# A nanobody against a Pseudomonas AAA domain protein

The starting design was a 121-residue nanobody directed at an AAA domain-containing protein from Pseudomonas.

Target sequence: MQMNVIRGERATGKTTKLRELAQAAGLAEEEIIHADFFEDDEIEMLVRNRLAKGAKVVCINDCYEATVTHLTRADSSFPADVIIHAVVRA

Starting nanobody: QVQLQESGGGLVQPGGSLRLSCAASGRIFEILVGSWFRQAPGKEREFVAVAVFYLDQAFYADSVQGRFTVSRDDAKNTVYLQMNSLKPEDTAVYYCAIDVRFPDGSHQRYWGQGTQVTVSS

The nanobody sat across the target's F37 and F38 and the acidic residues around them. Its CDR1, CDR2 and CDR3 loops converged on target F37, while CDR2 and the framework extended along the helix bearing target E42, M45, L46 and N49. Residues are numbered sequentially along each chain, not by an antibody scheme.

All structures were computed, as was every verdict on whether a change strengthened, weakened or maintained binding. Substitutions were always in the binder, and each mutant was built from and compared with the best design so far, called the parent sequence.

## Around target D36 and F37

The first mutant was L32→V/Y54→W/R109→K. Binder L32 and Y54 had rested against target F37, while R109 had hydrogen-bonded to that residue's backbone, touched target F38 and formed salt bridges with target E39 and E42. The mutant performed on a par with the parent sequence in silico and was not retained. V32 and W54 still met F37, and K109 kept the polar interactions but lost F38. Preserving hydrophobic character and positive charge apparently sufficed.

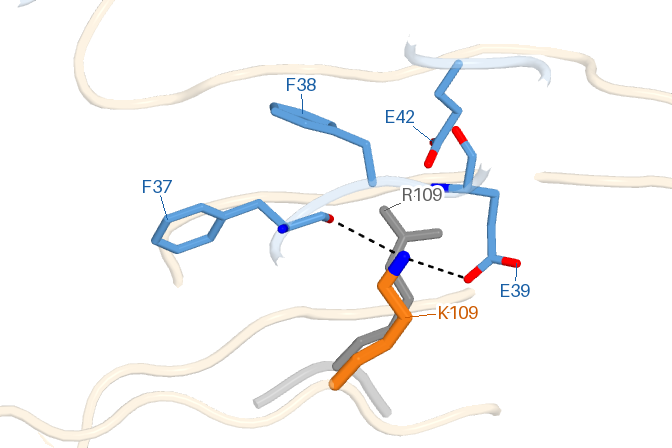
R109→K beside target F37, F38, E39 and E42, with the old side chain gray, the new one orange and target residues blue. These views use one predicted model apiece and draw its polar contacts as dashes; the text counts only contacts that most of the models share.

D99→L/H107→Y changed two CDR3 residues that lay against target F37, of which H107 also touched and hydrogen-bonded to target D36. This mutant outperformed in silico and became the parent sequence. Both new residues kept those contacts, although binder R45 lost its salt bridge to target D41. Removing a carboxylate from beside an aromatic ring on an acidic surface plausibly helped, but the tyrosine's share could not be separated.

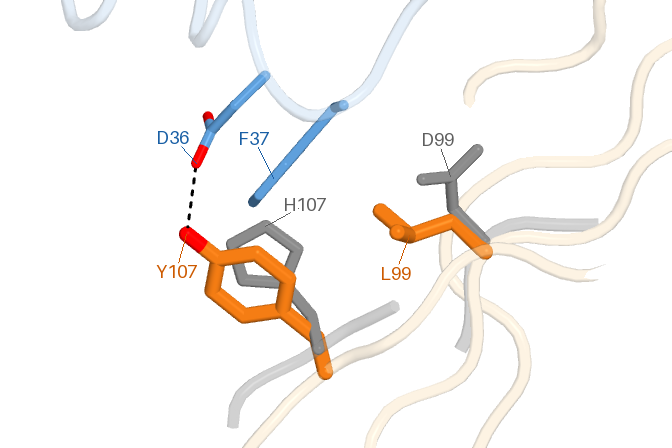
H107→Y and D99→L with target D36 and F37.

In Y54→P/L99→I, both original residues had touched target F37. Affinity was expected to fall sharply, and no reliable binding arrangement emerged. Proline removes the aromatic ring and constrains the backbone, while isoleucine branches closer to the backbone than leucine. Either might have disturbed the fit.

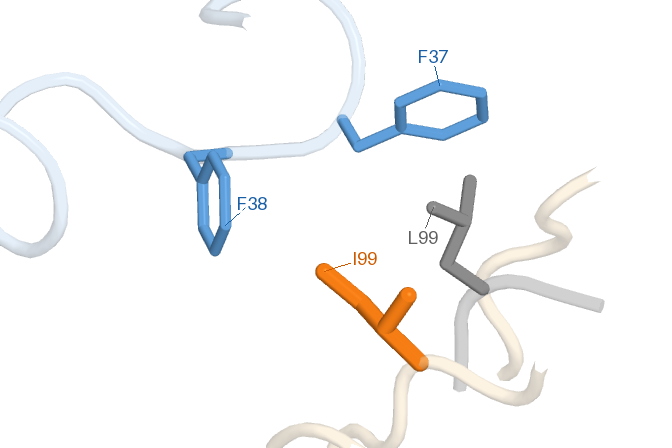
L99→I near target F37 and F38.

## The helical face and its neighbors

V52→L/L55→R/F59→N altered CDR2, where V52 had contacted target F38, L55 target E30, and F59 target M45, L46 and N49. It underperformed the parent sequence in silico. L52 added a contact with L46, R55 hydrogen-bonded to the E30 backbone, and N59 hydrogen-bonded to N49. However, position 59 lost M45 and L46, R55 lay near the like-charged target R50, and binder R109 lost F38. The new hydrogen bonds probably could not offset the lost nonpolar contact and the repulsion.

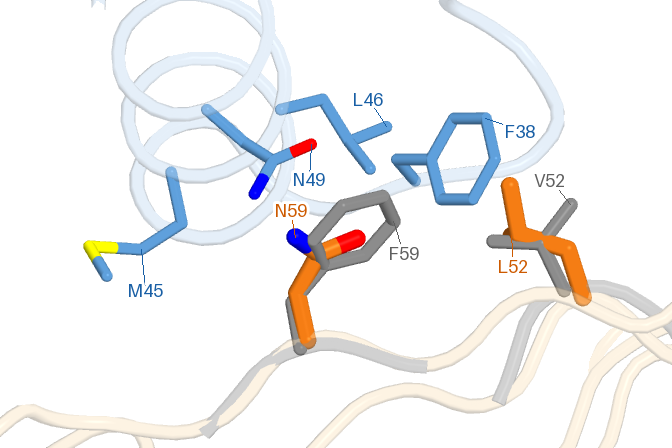
F59→N and V52→L with target F38, M45, L46 and N49.

Next came L55→I/F59→K/Y107→G, replacing residues that had met target E30, the M45–N49 stretch, and D36 and F37, respectively. A large reduction in affinity was expected. The mutant could not be placed with confidence, perhaps because aromatic rings had been removed from two separate parts of the interface.

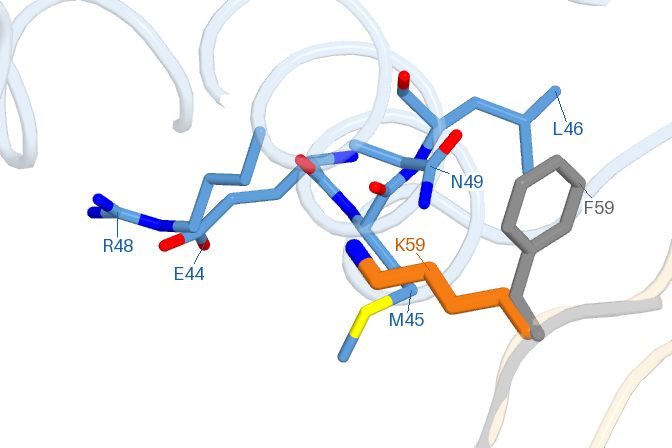
F59→K, overlaid on the parent's pose, near target M45, L46, R48 and N49.

S35→V/L99→I/Y107→H involved the serine that hydrogen-bonded to target E42 and the CDR3 pair beside target F37, with Y107 also bonded to target D36. In silico, it underperformed badly and gave no dependable model of the complex. Valine cannot replace serine's hydrogen bond, and isoleucine may have fitted poorly. Histidine, already accommodated in the starting design, was a less obvious suspect.

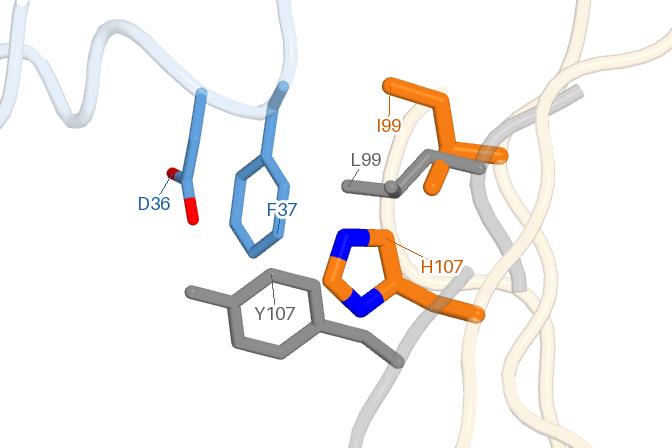
Y107→H and L99→I with target D36 and F37.

The mutant Y54→R/L99→M again changed two neighbors of target F37. It was expected to reduce affinity greatly, and its position on the target remained uncertain. Long, flexible side chains, one of them charged, may have enclosed the phenyl ring less well than tyrosine and leucine.

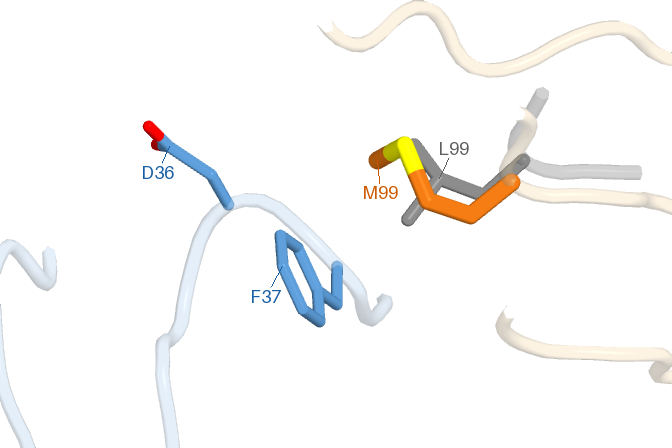
L99→M beside target D36 and F37.

With S35→K/L55→R/F59→Y, the residues replaced had bonded to target E42, touched target E30 and covered target M45, L46 and N49, respectively. The result greatly underperformed in silico, with no credible docked structure. Although lysine complements glutamate in charge, it may have been too long for the serine's place, and R55 might again have approached target R50.

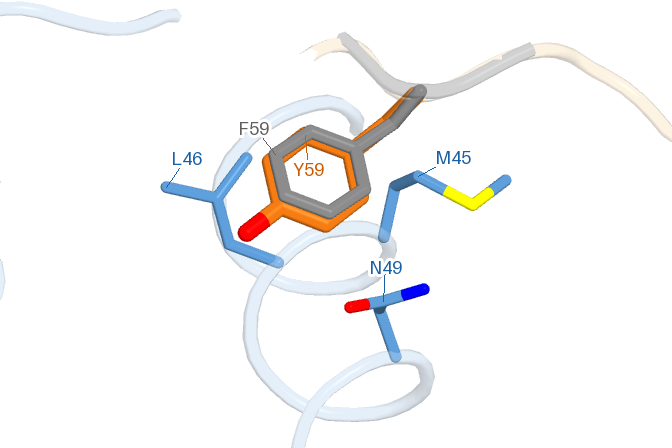
F59→Y, overlaid on the parent's pose, with target M45, L46 and N49.

## The aromatic rim and CDR3

Y54→L/Y107→K exchanged two tyrosines flanking target F37, the second of them hydrogen-bonded to target D36. Affinity was expected to drop steeply, and no bound orientation could be trusted. Lysine could in principle pair with D36, but that possibility seemingly did not compensate for losing both rings.

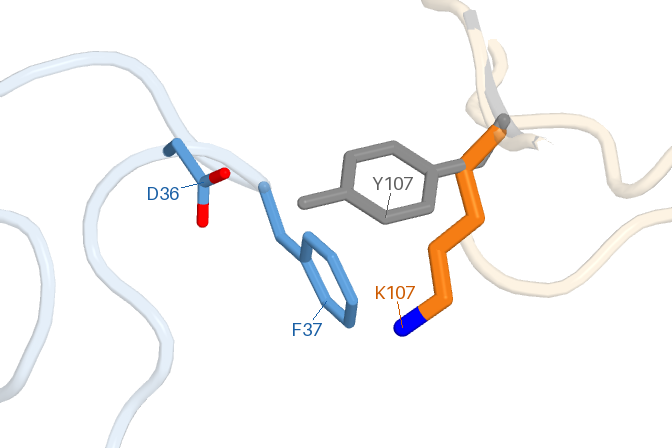
Y107→K, overlaid on the parent's pose, near target D36 and F37.

In Y54→F/F59→R/Y107→Q, the outgoing residues had contacted target F37, the target helix at M45, L46 and N49, and target D36 and F37. This mutant fell far short of the parent sequence in silico and lacked a well-defined complex. Phenylalanine was the mildest change, so suspicion fell mainly on the charge introduced over a largely nonpolar patch and the ring lost at 107.

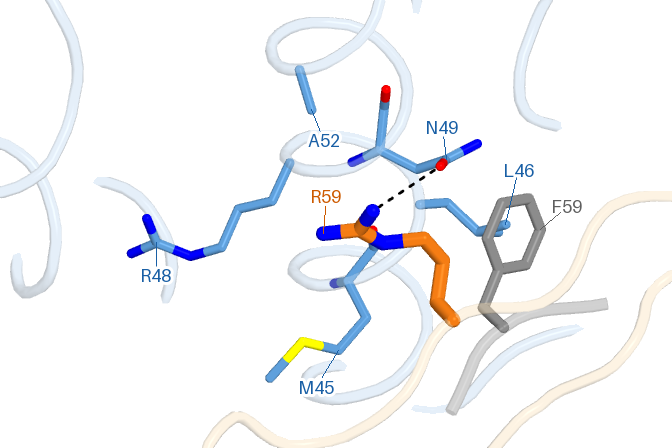
F59→R among target M45, L46, R48, N49 and A52.

D56→N/L99→N/R101→L combined substitutions at D56 and R101, which had no steady target contact, with one at L99, which touched target F37. A severe loss of affinity was expected, and modelling settled on no convincing arrangement. A polar amide may have suited F37 poorly, although indirect effects on the loops were also possible.

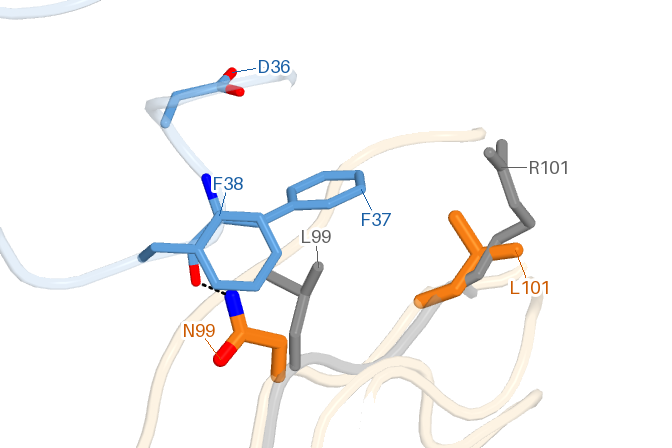
L99→N and R101→L near target D36, F37 and F38.

D56→N/L99→A/Y107→H changed the same noncontacting aspartate and both CDR3 residues lying against target F37, including the hydrogen-bond partner of target D36. It was expected to enhance affinity and became the new parent sequence. A99 and H107 still touched F37, H107 kept the D36 bond, and binder V33 and R109 gained contact with F37. Smaller side chains may have let the ring settle closer to these neighbors. N56 made no steady contact but removed a negative charge from a binder facing an acidic surface. No substitution could be credited alone.

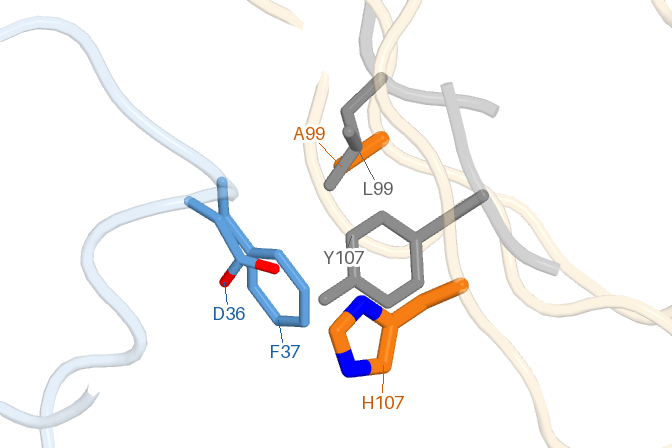
Y107→H and L99→A with target D36 and F37.

E30→G/A99→L/H107→Y restored the earlier CDR3 pair and replaced the binder's own E30, which had no persistent target contact. A99 and H107 had touched target F37, with H107 bonded to target D36. The mutant underperformed in silico and was set aside. L99 and Y107 reached F37, but the D36 bond disappeared, binder L32 and V33 lost F37, and binder F59 lost target M45. This was consistent with crowding by the larger pair, though glycine might also have loosened CDR1.

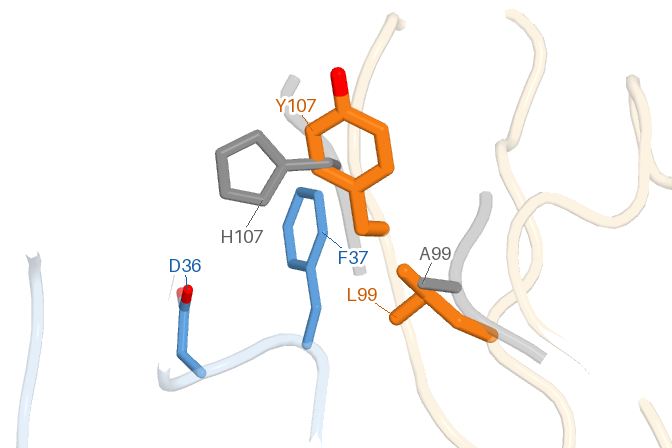
H107→Y and A99→L beside target D36 and F37.

## CDR1 and CDR2 across the site

In V33→T/V50→I/L55→I, V33 had touched target F37 and F38, V50 target F38 and E42, and L55 target E30. Despite the chemical similarity of these replacements, affinity was expected to decline greatly. Both isoleucines preserved the earlier contacts, while T33 kept only F38. A hydroxyl beside the phenyl rings may have been unfavorable, but the contacts hardly explained so large an effect.

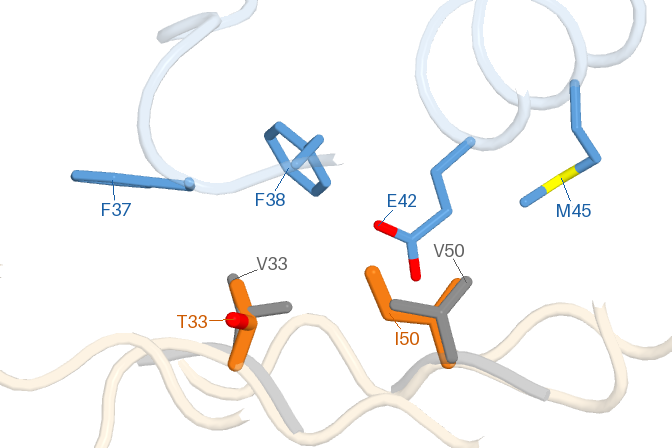
V50→I and V33→T with target F37, F38, E42 and M45.

L32→Y/V33→L/F59→V enlarged two CDR1 residues adjoining target F37 and shrank the residue covering target M45, L46 and N49. It underperformed by a wide margin in silico. Y32 only grazed F37, which also lost contact with binder positions 33, 54 and 99. V59 no longer reached L46, and binder V50 shifted from target F38 to L46. Added bulk in CDR1 probably displaced F37, while valine covered too little of the helix.

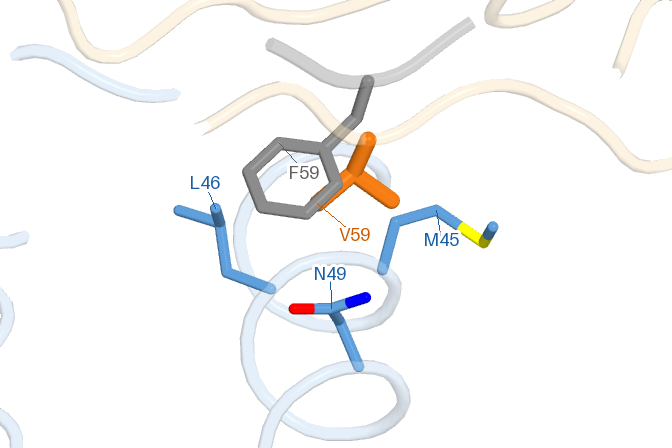
F59→V against target M45, L46 and N49.

L55→Y/F59→W/R109→L replaced the contacts with target E30 and the helix, along with the arginine that bonded to the target F37 backbone and paired with target E39 and E42. Much weaker affinity was expected, and the complex could not be modelled reliably. Leucine could supply none of arginine's polar interactions, a likely cost, though the larger aromatic residues may have contributed.

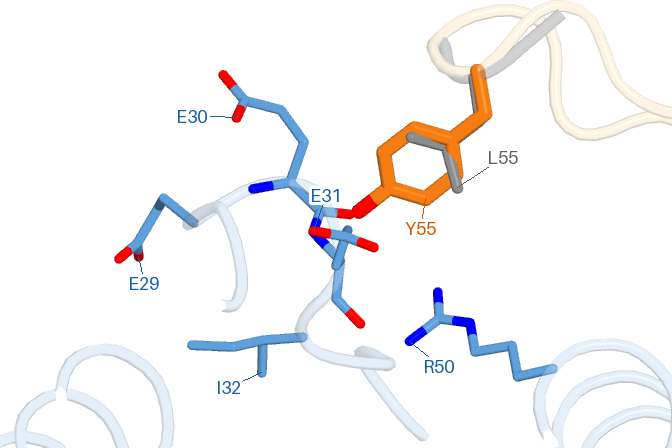
L55→Y, overlaid on the parent's pose, near target E30, I32 and R50.

S35→K/Y54→H altered the serine bonded to target E42 and a tyrosine resting on target F37. The parent sequence far outperformed this mutant in silico, and the mutant's placement was unresolved. As with the earlier K35 mutant, lack of room for lysine was a plausible cause, but the smaller, more polar ring at 54 could not be excluded.

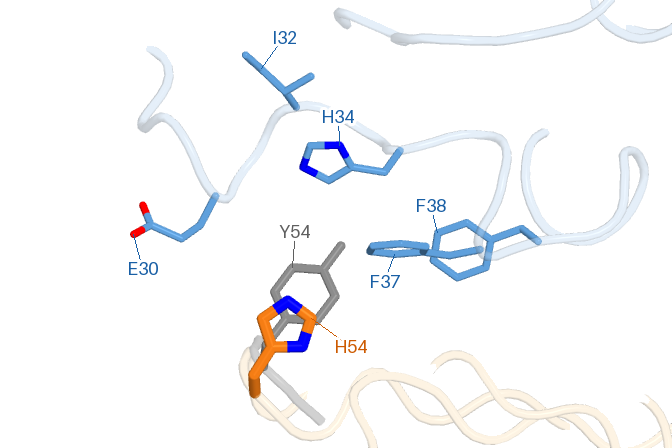
Y54→H, overlaid on the parent's pose, near target H34, F37 and F38.

In V33→L/L55→E/A99→M, V33 had met target F37 and F38, L55 target E30, and A99 target F37. The combination was expected to reduce affinity drastically. L33 and M99 kept their contacts, but E55 scarcely reached E30, binder V50 lost F38, and binder R109 lost its side-chain packing with both rings. Repulsion between the glutamates and crowding around the phenylalanines were likely explanations.

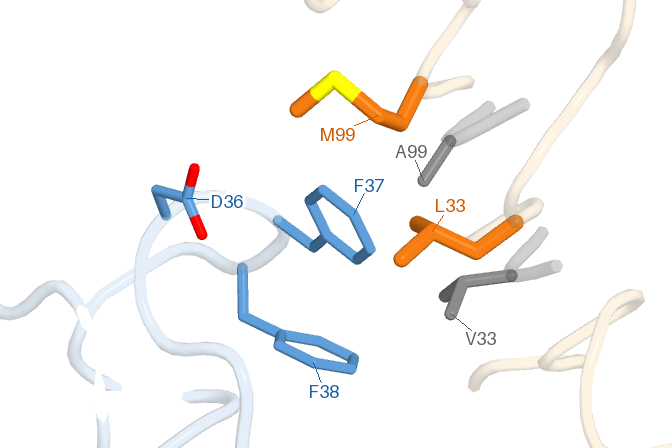
V33→L and A99→M with target D36, F37 and F38.

## The interface as a whole

The best design was the D56→N/L99→A/Y107→H mutant. Because histidine had returned at 107, it differed from the start only by D56→N/D99→A. It far outperformed the starting design in silico, with a moderately confident predicted interface.

Final nanobody: QVQLQESGGGLVQPGGSLRLSCAASGRIFEILVGSWFRQAPGKEREFVAVAVFYLNQAFYADSVQGRFTVSRDDAKNTVYLQMNSLKPEDTAVYYCAIAVRFPDGSHQRYWGQGTQVTVSS

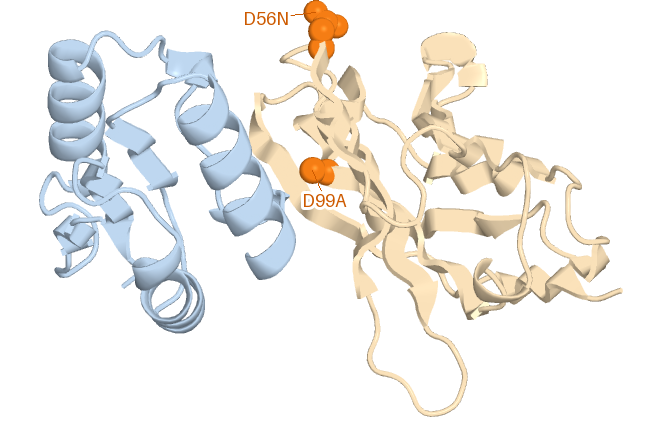
The final complex, with the target pale blue, the binder pale orange and side chains that differ from the start as orange spheres.

The predictions favored a close, largely nonpolar enclosure of target F37 and F38, formed by binder L32, V33, V50, V52, Y54 and A99. They favored a small, uncharged residue at 99, together with a histidine at 107 that touched F37 and hydrogen-bonded to target D36. Target E39 and E42 called for a positive side chain at binder 109, and E42 also for a short hydrogen-bond donor at 35. Along the helix, binder F47 and F59 supplied aromatic cover for target M45, with F59 extending to L46 and N49. Leucine at 55 and neutral asparagine at 56 completed the preferred combination.

Since substitutions were always tested together, the cautions apply to patterns more than to single residues. The predictions disfavored mutants that added bulk at binder 33 or 35, lost the ring at 59 or the charge at 109, or placed either charge at 55, near target E30 and R50.